The target was a thioredoxin domain-containing protein from a hard tick (family Ixodidae), and the sequence used may be a single domain of a larger protein.

Target sequence: MDLFRGKTLLKKDGTTMSADGALRNKRLICIYFAAQWCPPCRVFTPLLARAYRKAKDEGLPIEVVFVSSDRNVNDMTAYVKSDHEDWPSLPYGDALQAGLRARYKVAGIPTLVVVKADGALVSANGRPDVQTKGSRAFKDWLSCI

The starting binder, a 66-residue minibinder: DLEGLSPEQKKTFLEVEKLFKDVKNKDPKAKKELKDIRDYLKEFPGADPKEVIQFARAFLEKNYGQ

Folding the sequences together gives this model.
């Protein structure tokens, strides 16, 4: 995966894994820009979590990567622990955060940017599809790639 | 405080404050939520007023049964 090449990602349990390992054999990468202090994020994260768990249980070749806009690392960690599913996160403060926001023109949160494994854009606006379709959103995106 | 909000953002926040009138000075959780809503409006000028008000109502329903 060129987008996260050489990066280390954080797992929900606090351990780390290589991005190459986390994203190997995934056809769809969903980059989730959010923060705990953000009121709409508190509503959307549970919906994304349920859709994600169902998709993963069905064996869909997808992954979510969280990119935090939390005000500090402790808030990010608490948010991931309490509200997130078992998806990896970009480490707090990693310079790639700004690069991803710029590349995909992310202007607000929550935002779900859906890309192919090579970083090519599938949807700049995946949040409404997840809100409407749940886990079917992942199937629909996969059918278009 | 309303400093740094556009007129439309101020209107939205004042409407949210009305919804919180019974709890905003009594419960730190409600105060924090109001602050987070204000900060969200400041950071995201394109935020949909209807959506912001809906989130405020959802918070009040969940925490106070309003």
């Amino acid at each position: 995966m060129d987008l996260f090449r050489g990066k280390t990602l954080l797992k929900k349990d606090g351990t780390t894994m290589s991005a190459d390992g986390a994203l190997r054999n995934k056809r769809l990468i969903c980059i989730y820009f959010a923060a705990q202090w953000c009121p709409p994020c508190r509503v959307f994260t549970p919906l994304l979590a349920r859709a994600y768990r169902k998709a993963k249980d069905e064996g869909l070749p997808i992954e979510v990567v969280f990119v935090s806009s939390d005000r500090n690392v402790n808030d990010m960690t608490a948010y991931v622990k309490s509200d997130h599913e078992d998806w990896p996160s970009l480490p707090y403060g990693d310079a790639l955060q700004a690069g991803l926001r710029a590349r995909y023109k992310v202007a607000g949160i929550p935002t779900l940017v859906v890309v192919k494994a090579d970083g090519a854009l599938v949807s700049a606006n995946g949040r409404p599809d997840v809100q409407t379709k749940g886990s079917r959103a992942f199937k629909d995106w996969l059918s278009c790639i | 405080d309303l400093e740094g909000l556009s007129p439309e953002q101020k209107k939205t926040f004042l409407e949210v404050e009305k919804l919180f009138k019974d709890v905003k000075n009594k419960d730190p959780k409600a105060k924090k939520e109001l602050k987070d809503i204000r900060d969200y409006l400041k950071e995201f000028p394109g935020a949909d007023p209807k959506e912001v008000i809906q989130f405020a109502r959802a918070f009040l329903e969940k925490n106070y049964g309003q």

The site on the target centred on W37 and C38, in a loop, and the helix that followed with P39, P40, R42 and V43. Another loop, running from A107 through G108 and I109 to P110, lay alongside, and R71 and R127 added positive charge to an otherwise largely nonpolar surface. The binder faced this site with its second and third helices and the loop between them.

Every structure and every effect on binding described here came from a computer model's assessment of the interface, and none was measured. Each candidate was made from, and compared with, the best design up to that point, called the parent. Mutations always refer to the binder.

The first candidate carried D36N and F44N, and was predicted to bind more tightly than the starting design. In the binder's second helix, D36 had rested on the target's W37 and formed salt bridges with R42 and R71. Asparagine stayed on W37 and traded those bridges for a hydrogen bond to R71. In the binder's loop, F44 had covered the target's W37, G108 and I109, whereas N44 touched G108 and hydrogen-bonded to the I109 backbone, a bond that the binder's Y40 lost. A small amide may suit exposed backbone well, but the gain could not be assigned to either mutation alone. Both were carried forward.

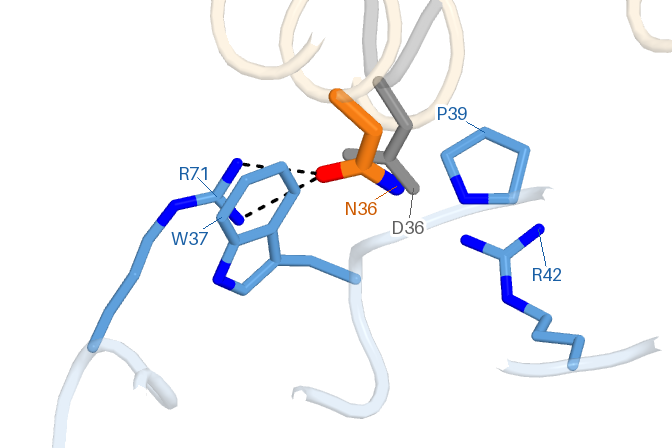
D36N near the target's W37, P39, R42 and R71, with the old side chain in gray, the new one in orange and target residues in blue. Only one of the repeated predictions is pictured each time, with dashes for its possible hydrogen bonds; a bond that most other predictions lack is treated as absent in the text.

E33S, N36D and F55Y came next, and predicted binding was weaker. In the parent, E33 had paired with the target's R42, N36 had hydrogen-bonded to R71, and F55, in the third helix, had lain over P39, P40 and V43. The model could not place this candidate reliably, so its new contacts were unknown. Losing a charge pair or bringing a hydroxyl to a nonpolar patch could each have contributed.

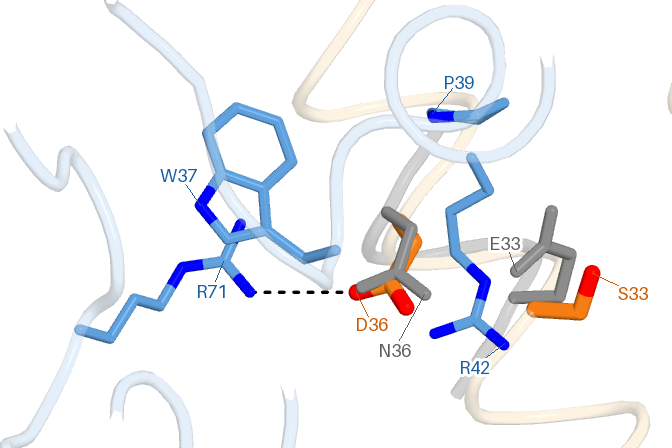
N36D and E33S beside the target's W37, P39, R42 and R71.

With E33P, D39N and E51A, the binder was predicted to bind far more weakly, and its position on the target became uncertain. The parent's E33 and D39 had formed salt bridges with the target's R42 and R71, while E51 only grazed R127. All of these acids were removed from a face approaching arginines. Proline also lacks the backbone NH that a helix relies on, so it may have distorted the second helix.

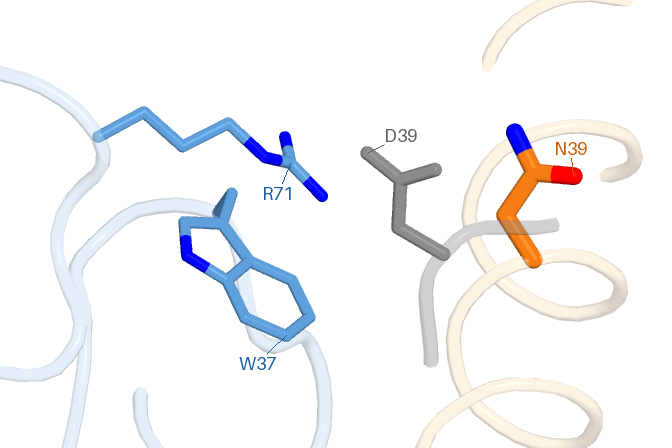
D39N with the target's W37 and R71.

The pairing of Y40N with E43K gave much weaker predicted binding and no dependable model of the complex. The binder's Y40 had spread across the target's C38, P39 and P40, and its E43 had leaned on W37. Aromatic rings stack well against proline, and asparagine offers much less surface. The lysine, meanwhile, reversed a charge near an arginine-bearing site. Either change might explain the loss.

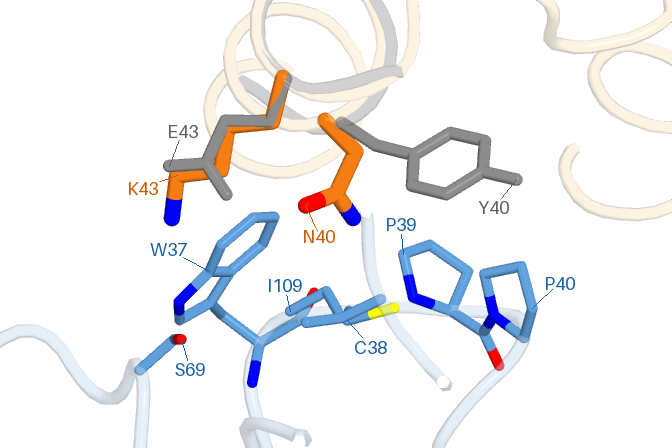
Y40N and E43K, laid onto the parent's pose, with the target's W37, C38, P39, P40 and I109.

A candidate combining E33Y, D39S and E43K was also predicted to bind far more weakly. It gave up the acids that had paired with the target's R42 and R71 and put lysine where glutamate had touched W37. No trustworthy pose emerged, but the shift toward positive charge plausibly made the second helix a poorer match for the site.

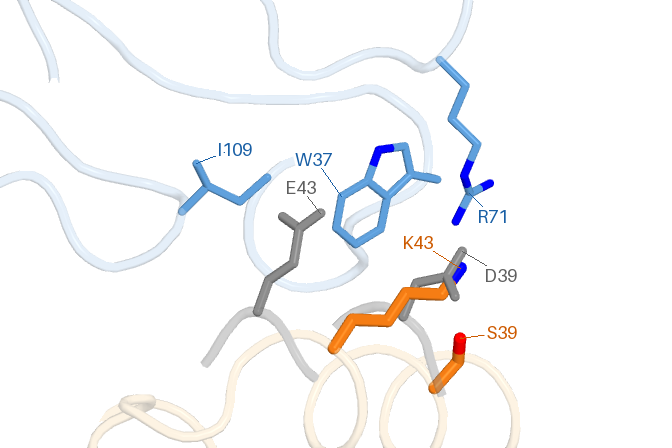
E43K and D39S near the target's W37, R71 and I109.

After E33R and N36Q, predicted binding fell sharply, and the model again failed to settle on an arrangement. Arginine at binder position 33 would be expected to repel the target's R42, formerly its salt-bridge partner. Glutamine kept the amide of N36 but lengthened it by a carbon, which may have disturbed its fit against the target's W37 and R71.

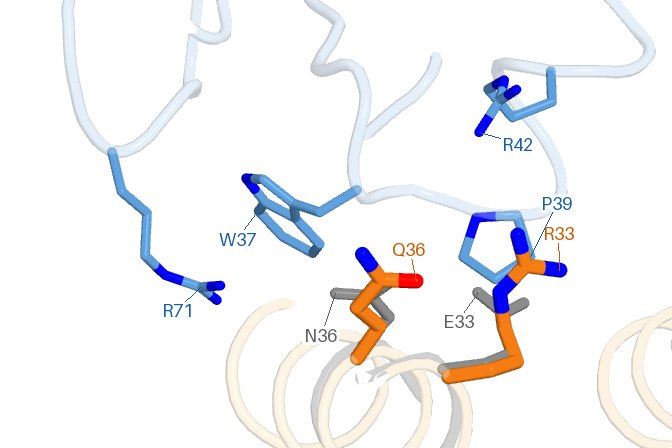
N36Q and E33R with the target's W37, P39, R42 and R71.

N36V together with N44D was predicted to bind much more weakly, with the docking left unresolved. The parent's N36 had hydrogen-bonded to the target's R71, and its N44 to the backbone of I109. A valine side chain cannot form hydrogen bonds, and aspartate can accept them but normally cannot donate them, so both links may have been at risk.

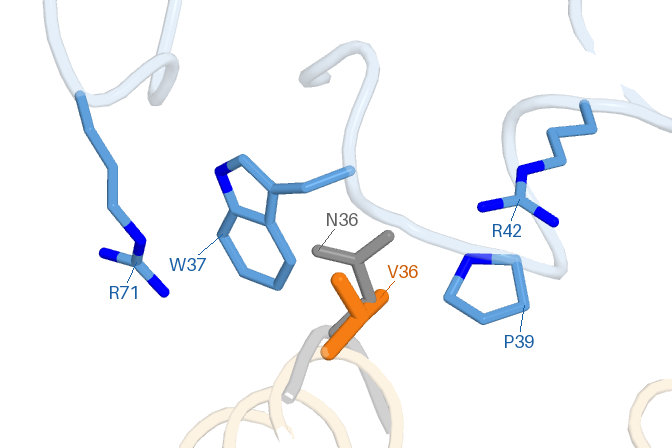
N36V beside the target's W37, P39, R42 and R71.

The single mutation F55V was predicted to tighten binding. Valine covered the same target residues as phenylalanine had, namely P39, P40 and V43. Elsewhere, the binder's Y40 regained its hydrogen bond to the I109 backbone and its E51 came to rest on the target's P40, while its D39 moved off W37. The smaller nonpolar side chain perhaps let the third helix sit more snugly. That reading would also fit the earlier candidate with a bulky tyrosine here, although it had other mutations. This design became the parent.

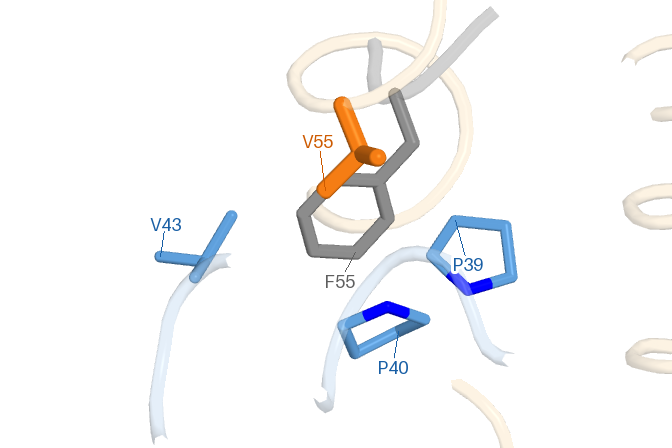
F55V against the target's P39, P40 and V43.

For K35R, Y40H and N44L, the prediction was far weaker binding, without a credible placement on the target. Arginine at binder position 35 preserved a positive charge that had sat close to the target's R71. Histidine shrank the ring that had spanned the target's W37 through P40 and removed its hydroxyl, and leucine could not make the side-chain hydrogen bonds of asparagine. Both of the parent's links to the I109 backbone, from Y40 and N44, were therefore probably compromised.

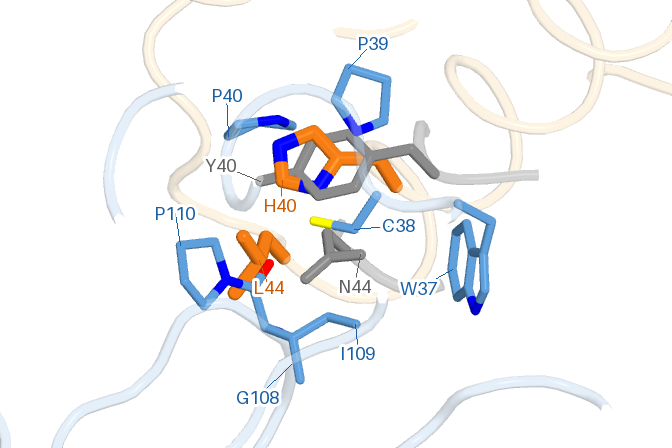
Y40H and N44L with the target's W37 to P40 and G108 to P110.

Tested alone, E33S was predicted to bind more weakly than the parent. Glutamate had reached from the second helix to form a salt bridge with the target's R42, whereas the short, neutral serine made no lasting contact. This isolated a cost of changing position 33 and suggested that the charge pair mattered, consistent with the earlier losses when proline, tyrosine or arginine stood there.

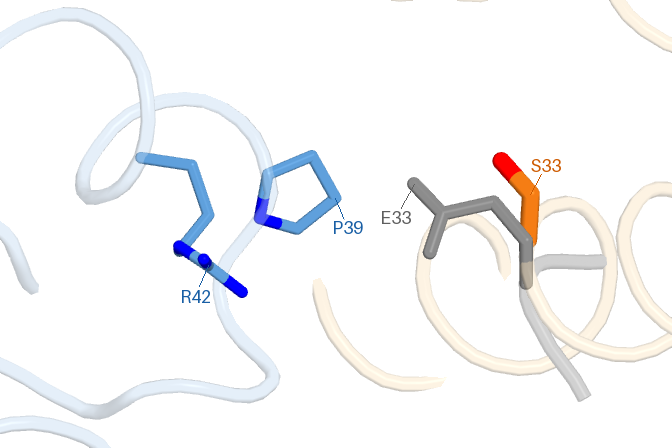
E33S near the target's P39 and R42.

Q9F, E17Q and I37F were then introduced together, and the binder was predicted to bind far more tightly. Positions 9 and 17, in the first helix, had no persistent contact with the target before or after. In the second helix, I37 had only brushed the target's P39, and phenylalanine now lay against it. An aromatic face on a proline ring was the most visible explanation, though the other mutations might have helped through the binder's own fold. All three passed into the new parent.

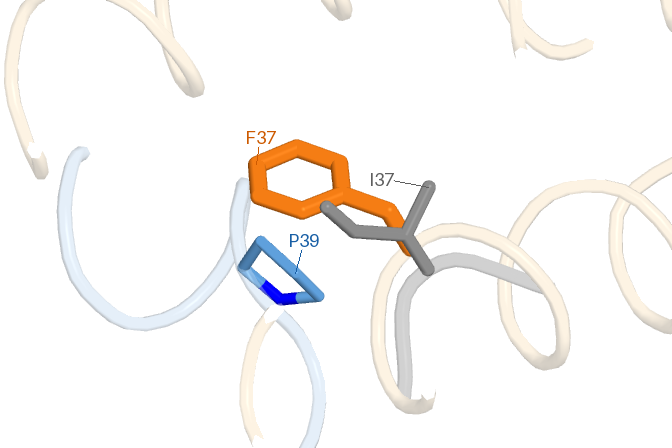
I37F beside the target's P39.

Predicted binding was essentially unchanged by E3S, E8A and K24V. Binder positions 3 and 24 lay in loops and position 8 in the first helix, and neither the old nor the new side chains engaged the target. Removing charges away from the interface appeared to matter little, and the parent was kept.

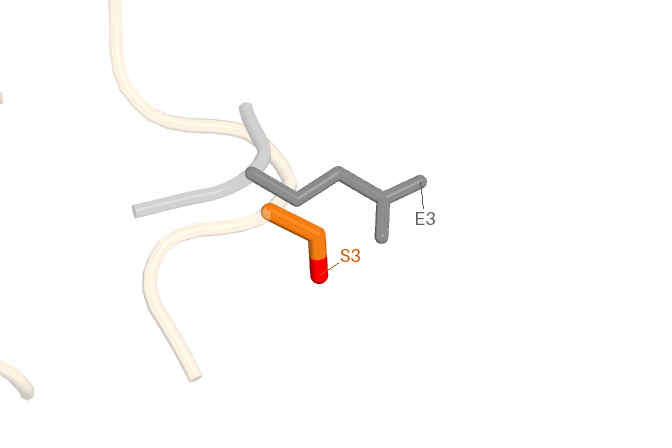
E3S, with no target residue close enough to be drawn.

N36D on its own weakened predicted binding. In this parent, N36 touched the target's W37 and P39 and hydrogen-bonded to the W37 backbone. Aspartate kept the packing and gained a salt bridge with R42, but it lost the backbone bond, and the binder's K32 now sat near the like charge of R42. The amide's ability to donate a hydrogen bond may have been worth more than the added charge pair. Since the glutamine-bearing candidate had also fared poorly, length might matter too.

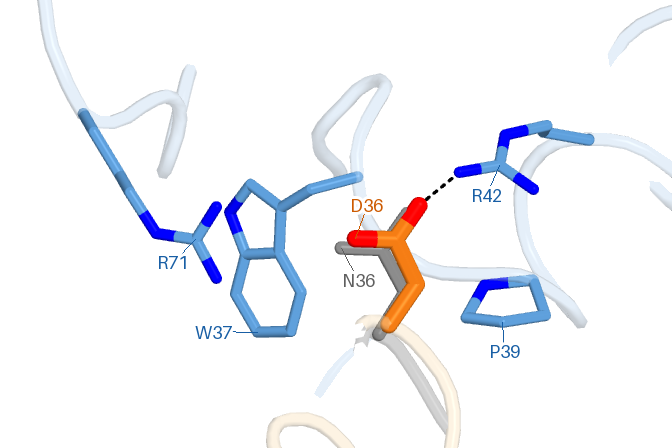
N36D with the target's W37, P39, R42 and R71.

The candidate bearing E33A, N36I and Y40N was predicted to bind much more weakly, and the model could not locate it with any certainty. Alanine removed the acid facing the target's R42, isoleucine removed the amide bonded to the W37 backbone, and asparagine replaced the ring lying over W37 through P40. With so much altered at once, the loss could not be apportioned.

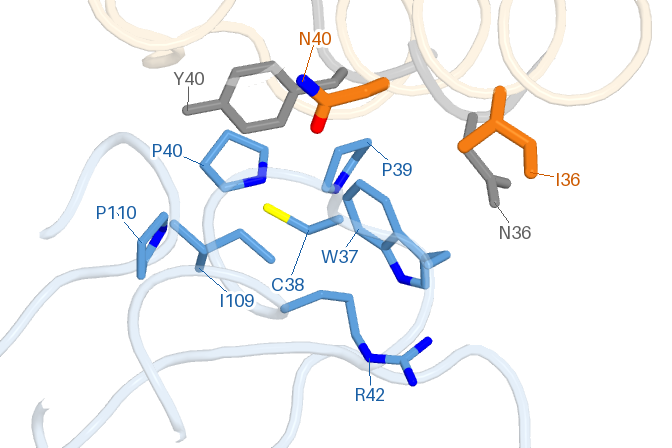
Y40N and N36I among the target's W37 to P40, R42, I109 and P110.

E33I, Y40S and E51Y likewise produced a steep drop in predicted binding and an undetermined pose. The parent's E33 and E51 had formed salt bridges with the target's R42 and R127, which neither replacement could do. Serine retained a hydroxyl at binder position 40, but was probably too short to reach the I109 backbone and had no ring to lay on the prolines.

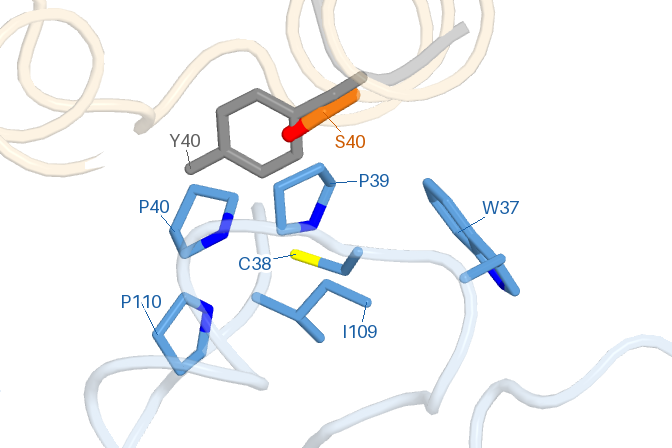
Y40S with the target's W37 to P40, I109 and P110.

When E33Y, F37I and E51D were combined, the design was predicted to bind far more weakly. This time the contacts could be read. The binder's Y33 rested on the target's P39 in place of the salt bridge with R42, I37 still touched P39, and D51 still paired with R127. The lost bridge probably contributed, given the result for E33S. The smaller side chain at 37 and the shorter acid at 51 may have added to the cost, but their surviving contacts did not account for so large a fall.

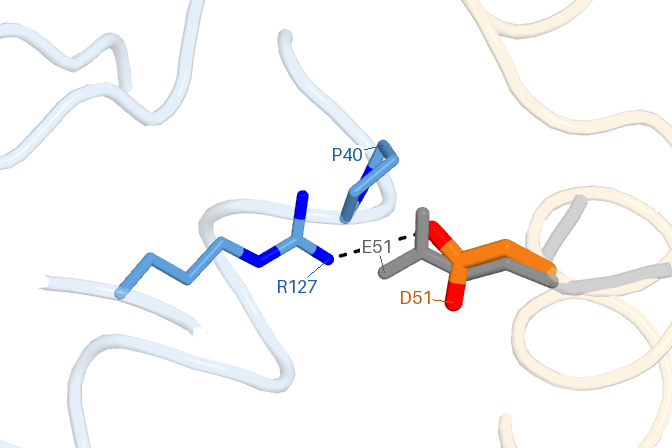
E51D near the target's P40 and R127.

L2M made no appreciable difference to predicted binding. It exchanged one nonpolar side chain for another in the loop at the binder's N-terminus, where neither stayed in touch with the target, and it was not carried forward.

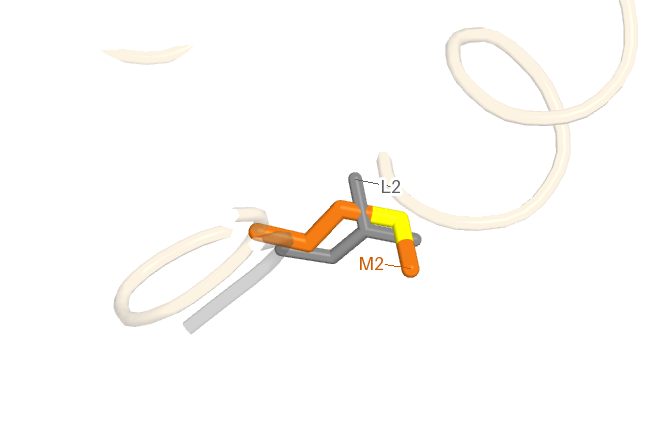
L2M, with no target residue near enough to be shown.

With K10Q, the binder was predicted to bind about as tightly as the parent. The mutation removed a positive charge from the first helix, but neither lysine nor glutamine held a contact with the target. The parent stayed as it was.

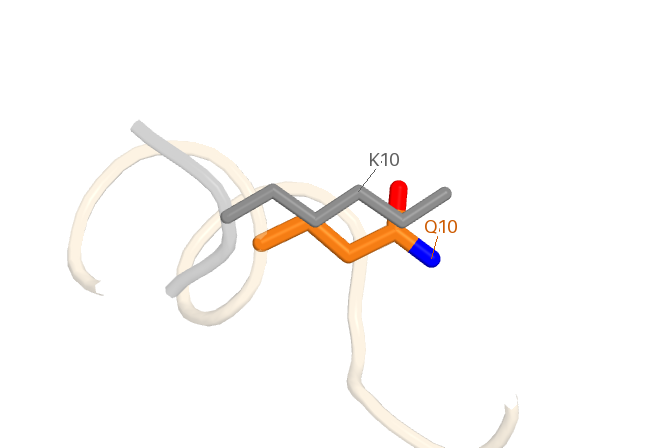
K10Q, with no target residue within drawing distance.

F59Y left predicted binding much the same. Although position 59 shared the third helix with the binder's E51 and V55, neither ring made a sustained contact with the target, so the added hydroxyl apparently had little to gain or disturb. It was not kept.

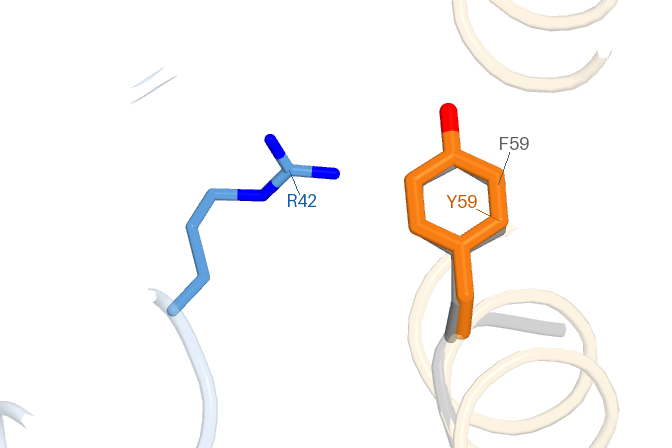
F59Y with the target's R42.

The best design overall was thus the one carrying Q9F, E17Q, D36N, I37F, F44N and F55V. It was predicted to bind far more tightly than the starting design, and its interface was modelled with confidence.

Final sequence: DLEGLSPEFKKTFLEVQKLFKDVKNKDPKAKKELKNFRDYLKENPGADPKEVIQVARAFLEKNYGQ

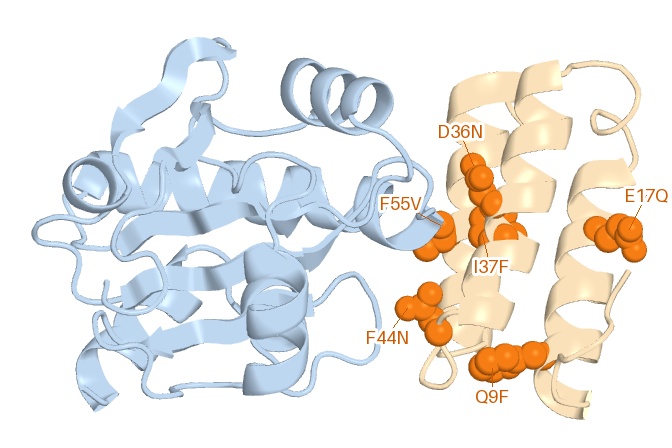
The whole final complex, with the target in pale blue, the binder in pale orange and the side chains that differ from the start as orange spheres.

Taken together, the predictions favored a binder that covered the target's nonpolar stretch from W37 to P40 and hydrogen-bonded to the exposed backbone nearby. Tyrosine at binder position 40 did both, lying across that stretch and reaching the I109 backbone. Asparagine at 36 bonded to the W37 backbone and was preferred to aspartate. Asparagine at 44 also bonded to I109, and phenylalanine at 37 lay on P39. The support for positions 37, 40 and 44 came only from combined mutations and was less certain. Over the target's P39, P40 and V43, the predictions preferred a compact valine at binder position 55 to phenylalanine.

Around this core, the predictions favored acids facing the target's arginines. The binder's E33 paired with R42, E51 with R127, and E43 with R71 while also touching W37, though only E33 was tested alone. They argued against removing or reversing these charges, shrinking the ring at 40, or giving up the asparagines, even where aspartate at 36 offered an extra salt bridge. The mutations tried at binder positions 2, 3, 8, 10, 24 and 59, which had no steady contact with the target, left predicted binding about where it was.